# Nanobody variants against a PIN domain-containing protein from Actinomycetes

Target sequence: MPEPLVYVDSDIFLNVIKKEKGLWPNSYKVLRAAYRGDIQIVASTLLLVELNGRKGDVDASERDRIVEEYLERLEIQWVEVDLLVAREVRQLADKYKLRGPDATHLATAVRTKADYFFSRDKAFPYGTTVGITHVTNPREVWDPTTDDAEIDVQAAAEVGPA

Starting nanobody, numbered sequentially along the chain: EVQLVESGGGLVKPGGSLRLSCAASGFTISKATMFWFRQAPGKEREFVSAIQVFGLPQYADSVKGRFTISRDNAKNSLYLQMNSLRAEDTAVYYCVTLTRRRRIPSVYWGQGTLVTVSS

Co-folded model of the target and the binder:
């Protein structure tokens, strides 16, 4: 079966980087699943714009730099904010009372027909489906088994030293 | 090509400390899962520690609290700080890397460095 197409915004990365209690283990599992190739991550090029220009906030700038490093370690399907996305943003922002950037992320996920839109921001309409995209919290829908870590150890051990 | 060169092994008394190093070449250490494994004479290979691509360390129960894994991305090197060493820690220690391209792992092992813990 084809791997799930999962849309994420920067919150998933920040959960892990900040070790946010109660949140980071499931966000970490999403990143690991993407690294393993078990899911395909989709993200808007808006995410890259959001990571640049936080002048005067050293801590936020450092976290943005780490998010960029994490993005480089993943195979991401990047989607541009084109005119079609921009038109849908206004409709979704009005319907779900979202700010422009948030609506841009959701519109992008919906237009790419992502299976899931993962976010921890309570502004998003949890538990709903927009187009075919299920808007949810990673904890509730996709929780790879703890066996993922053991599988990596087993795979490494099976090769062994030459 | 990928090479992993361990160093820092040697003879140490019980309760002592030792720091292992692994110099990596042919790949970027921050983009791989890195492991320490060990093999004592006559025993199977044993997982010791790992540091995941996104920075999360893992440890075998037998070494938790005594061993610390770390990496230096600028030097492309992996480290294992071993404290409170015991005779049972005597083994050849291996630096190991794993990457995945989709579902296919690429795994490489170093040649190993001997750690002997003896009175």
């Amino acid at each position: 079966m084809p791997e799930p197409l999962v849309y994420v915004d920067s919150d998933i990365f920040l959960n892990v980087i900040k070790k946010e209690k109660g949140l980071w283990p499931n966000s970490y599992k999403v990143l690991r699943a993407a690294y393993r190739g078990d899911i395909q991550i989709v993200a808007s090029t808006l995410l890259l714009v959001e990571l640049n220009g936080r002048k005067g906030d050293v801590d936020a700038s450092e976290r943005d730099r780490i998010v960029e490093e994490y993005l480089e370690r993943l195979e991401i399907q990047w989607v541009e904010v084109d005119l079609l996305v921009a038109r849908e943003v206004r409709q979704l922002a009005d319907k779900y009372k979202l700010r422009g950037p948030d609506a841009t992320h959701l519109a992008t996920a919906v237009r790419t027909k992502a299976d899931y839109f993962f976010s921890r921001d309570k502004a998003f309409p949890y538990g709903t489906t927009v187009g075919i995209t299920h808007v949810t919290n990673p904890r509730e829908v996709w929780d790879p088994t703890t066996d993922d870590a053991e599988i990596d150890v087993q795979a490494a051990a099976e090769v062994g030293p030459a | 090509e990928v090479q992993l060169v361990e160093s820092g092994g040697g003879l140490v008394k019980p309760g002592g400390s030792l720091r292992l190093s692994c110099a990596a070449s042919g790949f970027t250490i921050s983009k791989a899962t890195m492991f320490w494994f060990r093999q004592a004479p006559g025993k199977e290979r044993e997982f010791v520690s790992a540091i995941q691509v996104f920075g999360l360390p893992q440890y075998a129960d037998s070494v938790k609290g005594r061993f610390t894994i770390s990496r230096d991305n600028a030097k492309n090197s992996l480290y294992l700080q071993m404290n409170s060493l015991r005779a049972e820690d005597t083994a050849v220690y291996y630096c190991v890397t794993l990457t995945r391209r989709r579902r296919i792992p690429s795994v490489y092992w170093g040649q190993g460095t001997l750690v002997t813990v003896s009175s």

All structures and binding effects were computed rather than measured, and the predictions may be mistaken.

## 1. Histidine in place of Leu56

With histidine in place of the binder's Leu56, predicted binding deteriorated. This CDR2 leucine had rested against the target's helical residues Trp24 and Tyr28, an aromatic pair that may suit a nonpolar neighbor better than histidine. The mutant could not be placed reliably, and the starting design remained the running best.

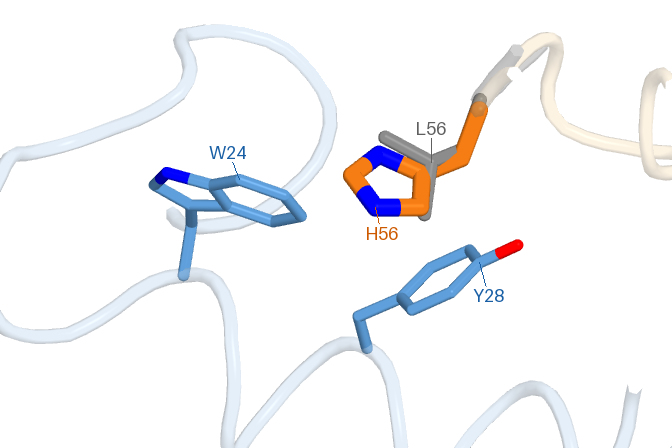
Histidine (orange) in place of Leu56 (gray), with target Trp24 and Tyr28 in blue. Throughout, dashed lines are the polar contacts of just the one model drawn; the discussion ignores those that don't recur across predictions.

## 2. Arginine in place of Lys31

Arginine in place of Lys31, in CDR1, weakened computed binding relative to the running best. The lysine had hydrogen-bonded to target Tyr35 through its backbone, which arginine could also supply. With no dependable model of the mutant complex, the loss went unexplained.

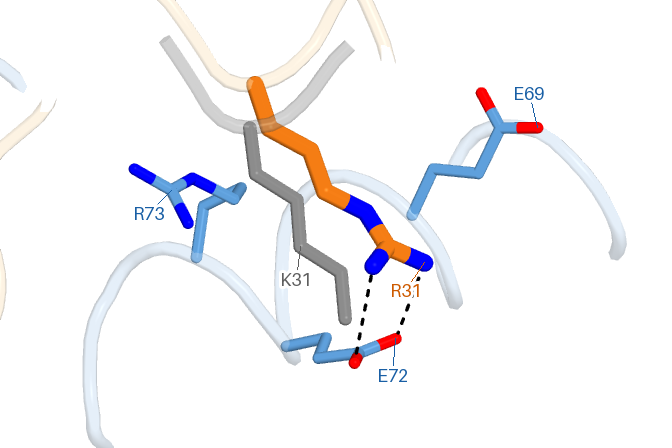
Arginine in place of Lys31, with target Glu69, Glu72 and Arg73.

## 3. Tyrosine in place of Phe35, threonine in place of Val96

When tyrosine in place of Phe35 and threonine in place of Val96 were introduced, the prediction was severe impairment. Phe35, in CDR1, had covered target Asp152, Val153 and Ala156, while Val96, in CDR3, grazed that alanine. Both mutations brought hydroxyl groups toward a largely nonpolar helical patch, where burying them could be costly. No reliable complex emerged, and the pair was discarded.

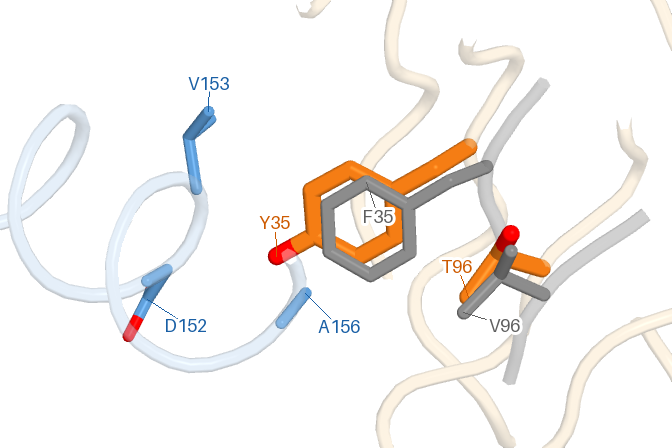
Tyrosine in place of Phe35 and threonine in place of Val96, with target Asp152, Val153 and Ala156.

## 4. Tyrosine in place of Arg100

The modeled complex suggested that tyrosine in place of Arg100 tightened binding greatly. The CDR3 arginine had formed a salt bridge with target Asp152 but lay against the target's positively charged Arg36. Tyrosine contacted both, hydrogen-bonded to the aspartate and also reached target Tyr35. It probably relieved repulsion while adding aromatic packing. This mutant became the running best.

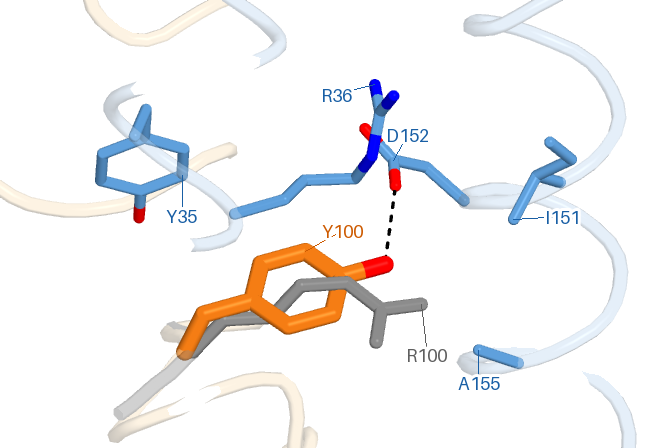
Tyrosine in place of Arg100, with target Tyr35, Arg36 and Asp152.

## 5. Proline in place of Thr99

With proline in place of Thr99, the binder was predicted to hold the target far less firmly. Either residue only brushed target Tyr35, but framework Phe37 lost contact with target Val153, and framework Trp109 with target Val159. Proline's constrained backbone may have distorted CDR3 and shifted the surrounding interface.

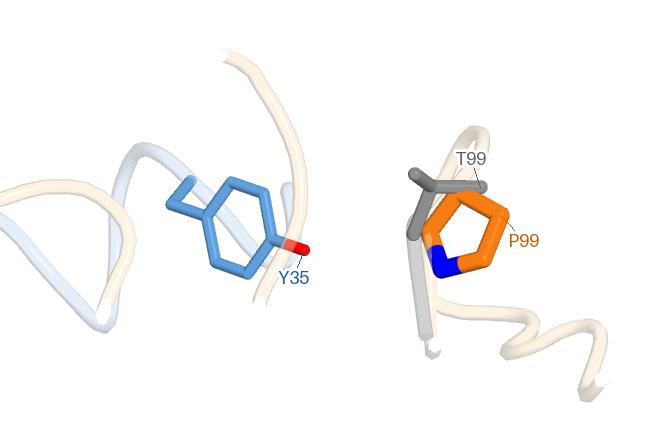
Proline in place of Thr99, with target Tyr35.

## 6. Tyrosine in place of Lys31

The mutant with tyrosine in place of Lys31 was predicted to bind less favorably than the running best. It kept the backbone hydrogen bond to target Tyr35 and added packing against target Arg73. However, binder Val53 lost its packing and hydrogen bond with that arginine, and binder Phe54 lost its backbone bond to target Tyr70. The new ring apparently competed with CDR2.

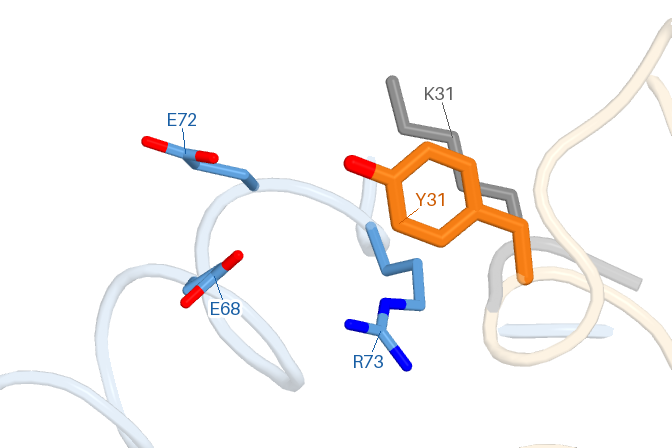
Tyrosine in place of Lys31, with target Glu68, Glu72 and Arg73.

## 7. Tyrosine in place of Leu98

For the mutant with tyrosine in place of Leu98, predicted binding deteriorated sharply. This CDR3 position still touched target Asp152 and gained target Ala155, but lost its backbone hydrogen bond to target Tyr35, which bonded to binder Thr99 instead. Binder Trp109 also parted from target Val159, suggesting that the ring was too bulky to fit without rearrangement.

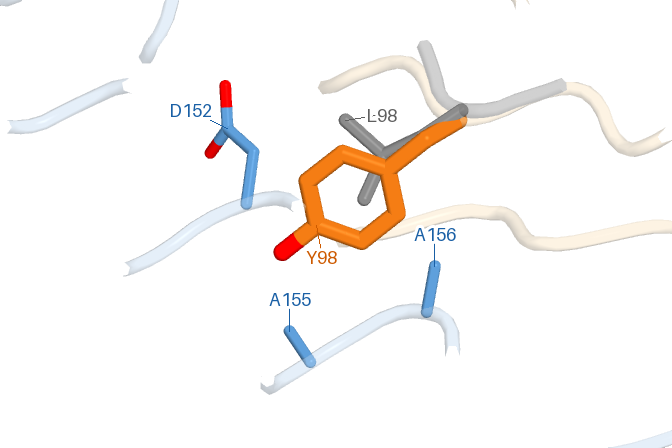
Tyrosine in place of Leu98, with target Asp152, Ala155 and Ala156.

## 8. Lysine in place of Gln58, histidine in place of Arg101

Lysine in place of Gln58, together with histidine in place of Arg101, improved computed binding relative to the running best. The CDR2 lysine touched target Ala149 as glutamine had, and neither residue at CDR3 position 101 made a lasting contact. Binder Phe54 lost its bond to target Tyr70, and binder Leu56 its packing against target Tyr28, so the contacts did not explain the gain. Both mutations were carried forward.

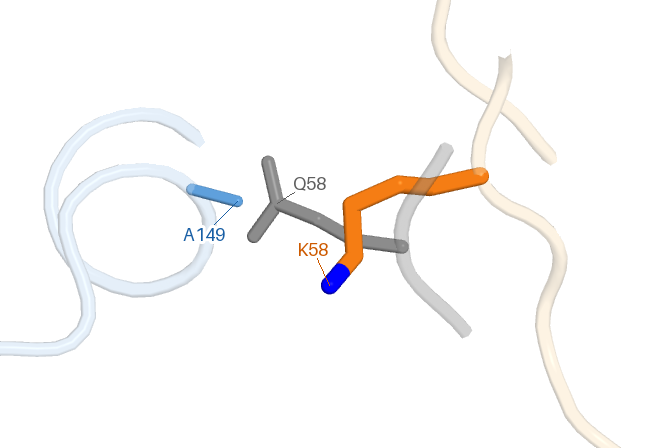
Lysine in place of Gln58, with target Ala149.

## 9. Tryptophan in place of Gln52

When tryptophan was introduced in place of Gln52, the predicted result was a large impairment. The CDR2 glutamine had hydrogen-bonded to target Tyr28. Tryptophan instead lay against target Arg32, Ala149 and Asp152, bonding to the last. Its CDR2 neighbors regained contacts, although binder Lys31 left target Arg73. The added packing perhaps failed to repay the cost of fitting a large ring into a polar site.

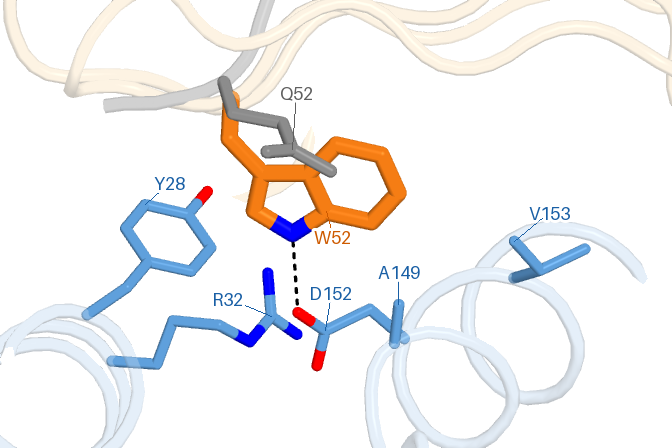
Tryptophan in place of Gln52, with target Tyr28, Arg32, Ala149 and Asp152.

## 10. Histidine in place of Ser30, tryptophan in place of Phe35

Modeling suggested that histidine in place of Ser30 and tryptophan in place of Phe35 loosened binding greatly. Of these CDR1 residues, the serine had only skimmed target Arg73, whereas the phenylalanine sat against target Asp152, Val153 and Ala156. Crowding by tryptophan was plausible, but the mutant gave no trustworthy structure and neither mutation was tested alone.

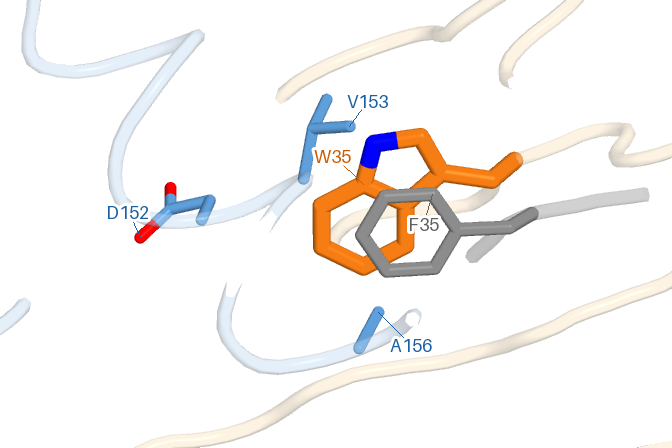
Tryptophan in place of Phe35, with target Asp152, Val153 and Ala156.

## 11. Tyrosine in place of Phe35

With tyrosine in place of Phe35 as the only mutation, the binder was expected to hold the target far less firmly. As with mutant 3, the complex could not be modeled with confidence. One added hydroxyl thus sufficed for a large predicted loss, presumably because the surface around target Val153 and Ala156 offered it neither room nor a partner.

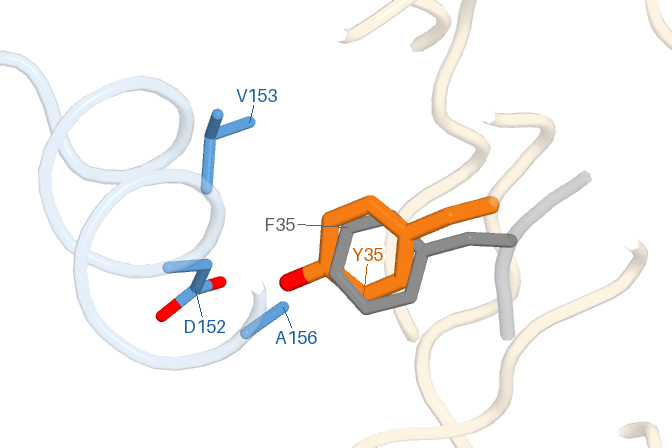
Tyrosine in place of Phe35, with target Asp152, Val153 and Ala156.

## 12. Tyrosine in place of Phe54, isoleucine in place of Leu98

The mutant with tyrosine in place of Phe54 and isoleucine in place of Leu98 was predicted to bind far less favorably, and in a different orientation. Phe54 had nestled among target Tyr28, Leu31, Tyr35, Tyr70 and Leu74; tyrosine made no stable contact. Isoleucine kept leucine's contact with target Asp152 and added target Ala149 and Val153. The hydrophobic pocket may have disfavored a hydroxyl, though either mutation could have moved the binder.

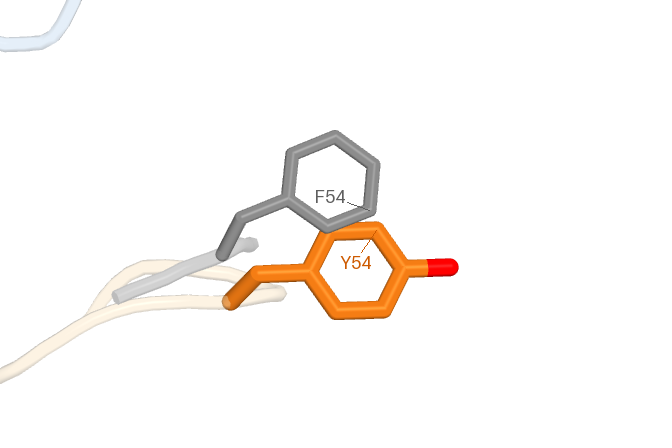
Tyrosine in place of Phe54, with the previous binder superimposed on the new pose and no target residue near enough to draw.

## 13. Leucine in place of Val107

For the mutant with leucine in place of Val107, in CDR3, predicted binding fell steeply. Both side chains touched target Ala156 and Val159. CDR2 gained contacts, but binder Trp109 lost its packing against target Ala156, binder Lys31 lost target Arg73, and binder Arg103 lost its salt bridge to target Asp38. The longer side chain may have nudged the tryptophan aside.

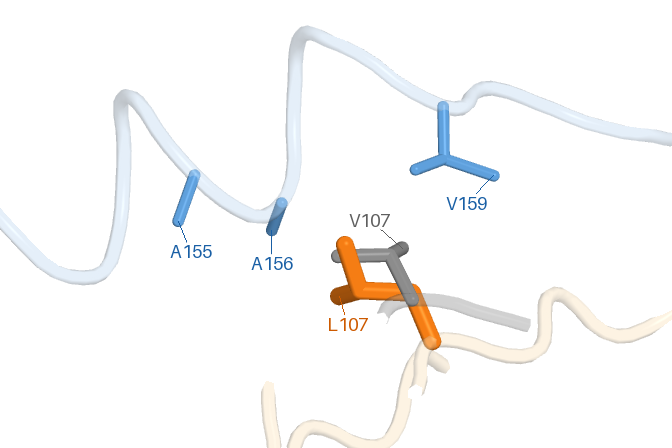
Leucine in place of Val107, with target Ala155, Ala156 and Val159.

## 14. Glutamate in place of Gln52, leucine in place of Pro57

Glutamate in place of Gln52, with leucine in place of Pro57, improved computed binding over the running best. Glutamate preserved the hydrogen bond to target Tyr28, packed against that residue and formed a salt bridge with target Arg32. Position 57 made no persistent contact before or after. Binder Ser30 and Phe54 gained backbone bonds to target Arg73 and Tyr70, respectively, and binder Leu56 met target Trp24, while binder Lys31 left target Arg73. Charge pairing was a likely contributor, but removing proline could also have relaxed CDR2. Both mutations were carried forward.

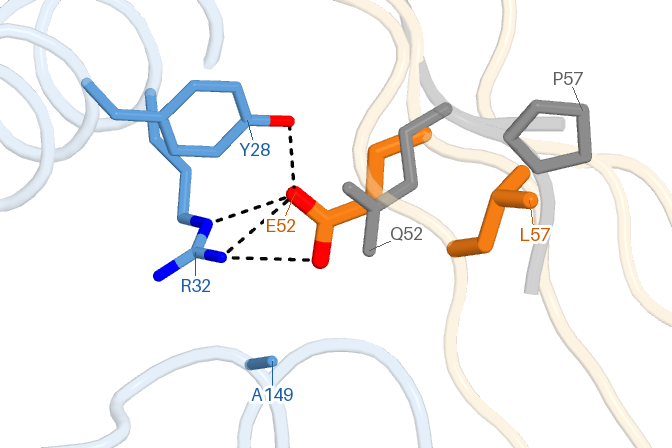
Glutamate in place of Gln52 and leucine in place of Pro57, with target Tyr28, Arg32 and Ala149.

## 15. Leucine in place of Phe54

When leucine was introduced in place of Phe54, the prediction was much weaker binding. Leucine retained target Tyr28, Leu31 and Tyr70 but no longer reached target Tyr35, Arg73 or Leu74, and binder Val53 stopped packing against that arginine. Although hydrophobic, leucine seemed too small to fill the pocket.

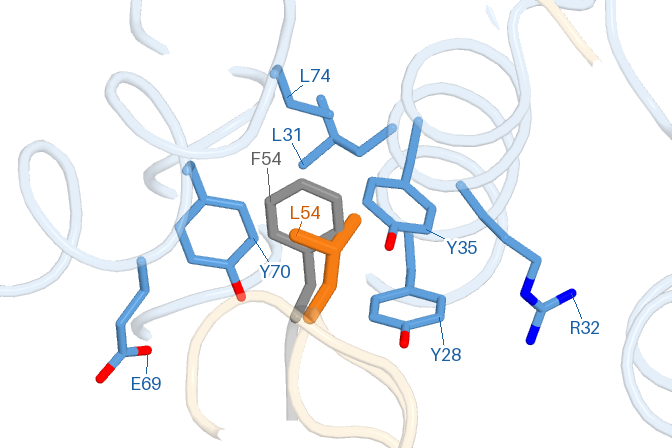
Leucine in place of Phe54, with target Tyr28, Leu31, Tyr35, Tyr70 and Leu74.

## 16. Isoleucine in place of Val53, methionine in place of Arg102

The model suggested that isoleucine in place of Val53 and methionine in place of Arg102 loosened binding. Isoleucine still touched target Tyr35 and bonded through its backbone to target Arg73, but lost valine's packing against the latter. Methionine gave up arginine's glancing contacts with target Arg36 and Glu75. Binder Phe54 also parted from target Tyr35, and binder Arg103 lost its backbone bond to target Arg36. Either mutation could have been responsible.

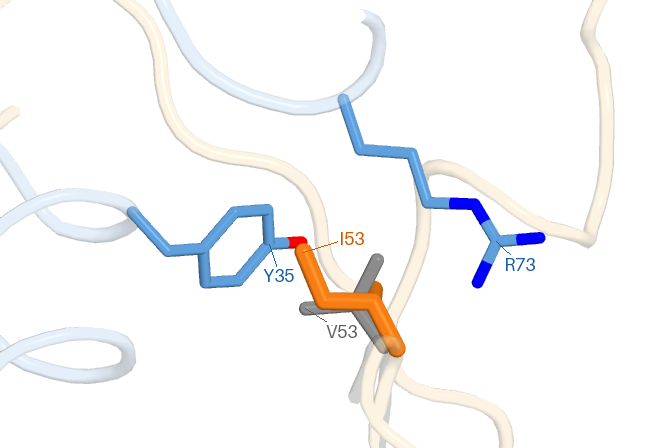
Isoleucine in place of Val53, with target Tyr35 and Arg73.

## 17. Histidine in place of Lys58, valine in place of Tyr100

With histidine in place of Lys58 and valine in place of Tyr100, the modeled binder held the target less firmly. Lysine's salt bridge to target Asp147, present in the running best, gave way to packing against target Ala149. Valine kept target Tyr35 and Arg36, adding a backbone bond to the former, but lost target Asp152. Losing either aspartate contact might have accounted for the decline.

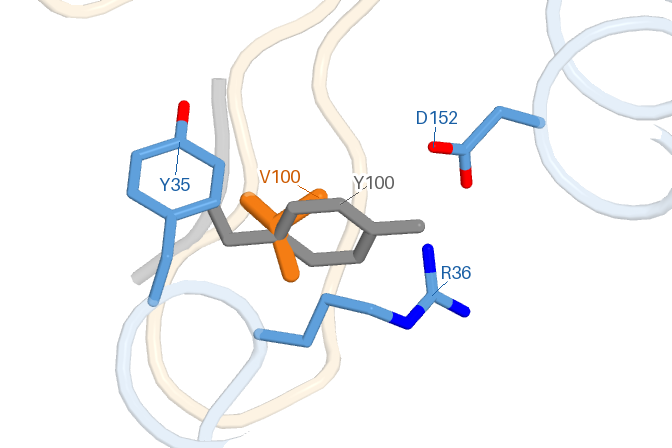
Valine in place of Tyr100, with target Tyr35, Arg36 and Asp152.

## The best design and what the target wanted

Mutant 14 ranked highest, with predicted binding far better than that of the starting design. It carried Glu52, Leu57, Lys58, Tyr100 and His101.

Final sequence: EVQLVESGGGLVKPGGSLRLSCAASGFTISKATMFWFRQAPGKEREFVSAIEVFGLLKYADSVKGRFTISRDNAKNSLYLQMNSLRAEDTAVYYCVTLTYHRRIPSVYWGQGTLVTVSS

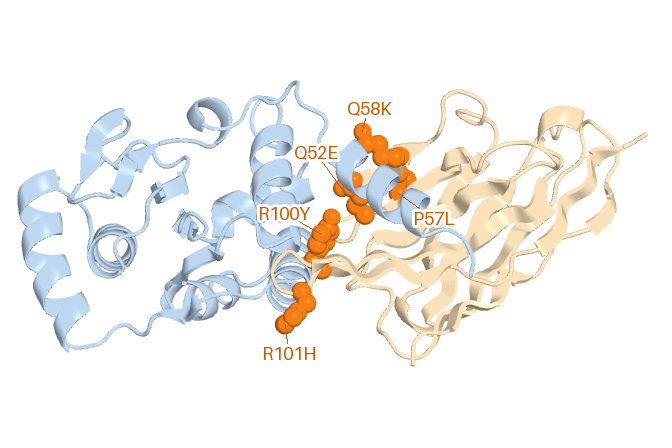
The final complex, with the target pale blue, the binder pale orange and side chains that differ from the start as orange spheres.

The predictions favored two hydrophobic anchors. Binder Phe54, flanked by Val53 and Leu56, filled the pocket lined by target Tyr28, Leu31, Tyr35, Tyr70 and Leu74. Binder Phe35, Leu98 and Val107, with framework Phe37, Phe47 and Trp109, covered the target helix from Asp152 to Val159.

Around these, the models favored complementary polar side chains: a neutral, hydrogen-bonding aromatic at binder position 100 beside target Arg36 and Asp152, an acid at 52 facing target Arg32, and a base at 58 facing target Asp147. The last two preferences rested on paired mutations.

The predictions argued against adding a hydroxyl to binder Phe35, shrinking Phe54, putting histidine at 56 or proline at 99, and adding bulk at 31, 52, 98 or 107. New contacts were often outweighed when they came at the expense of established ones.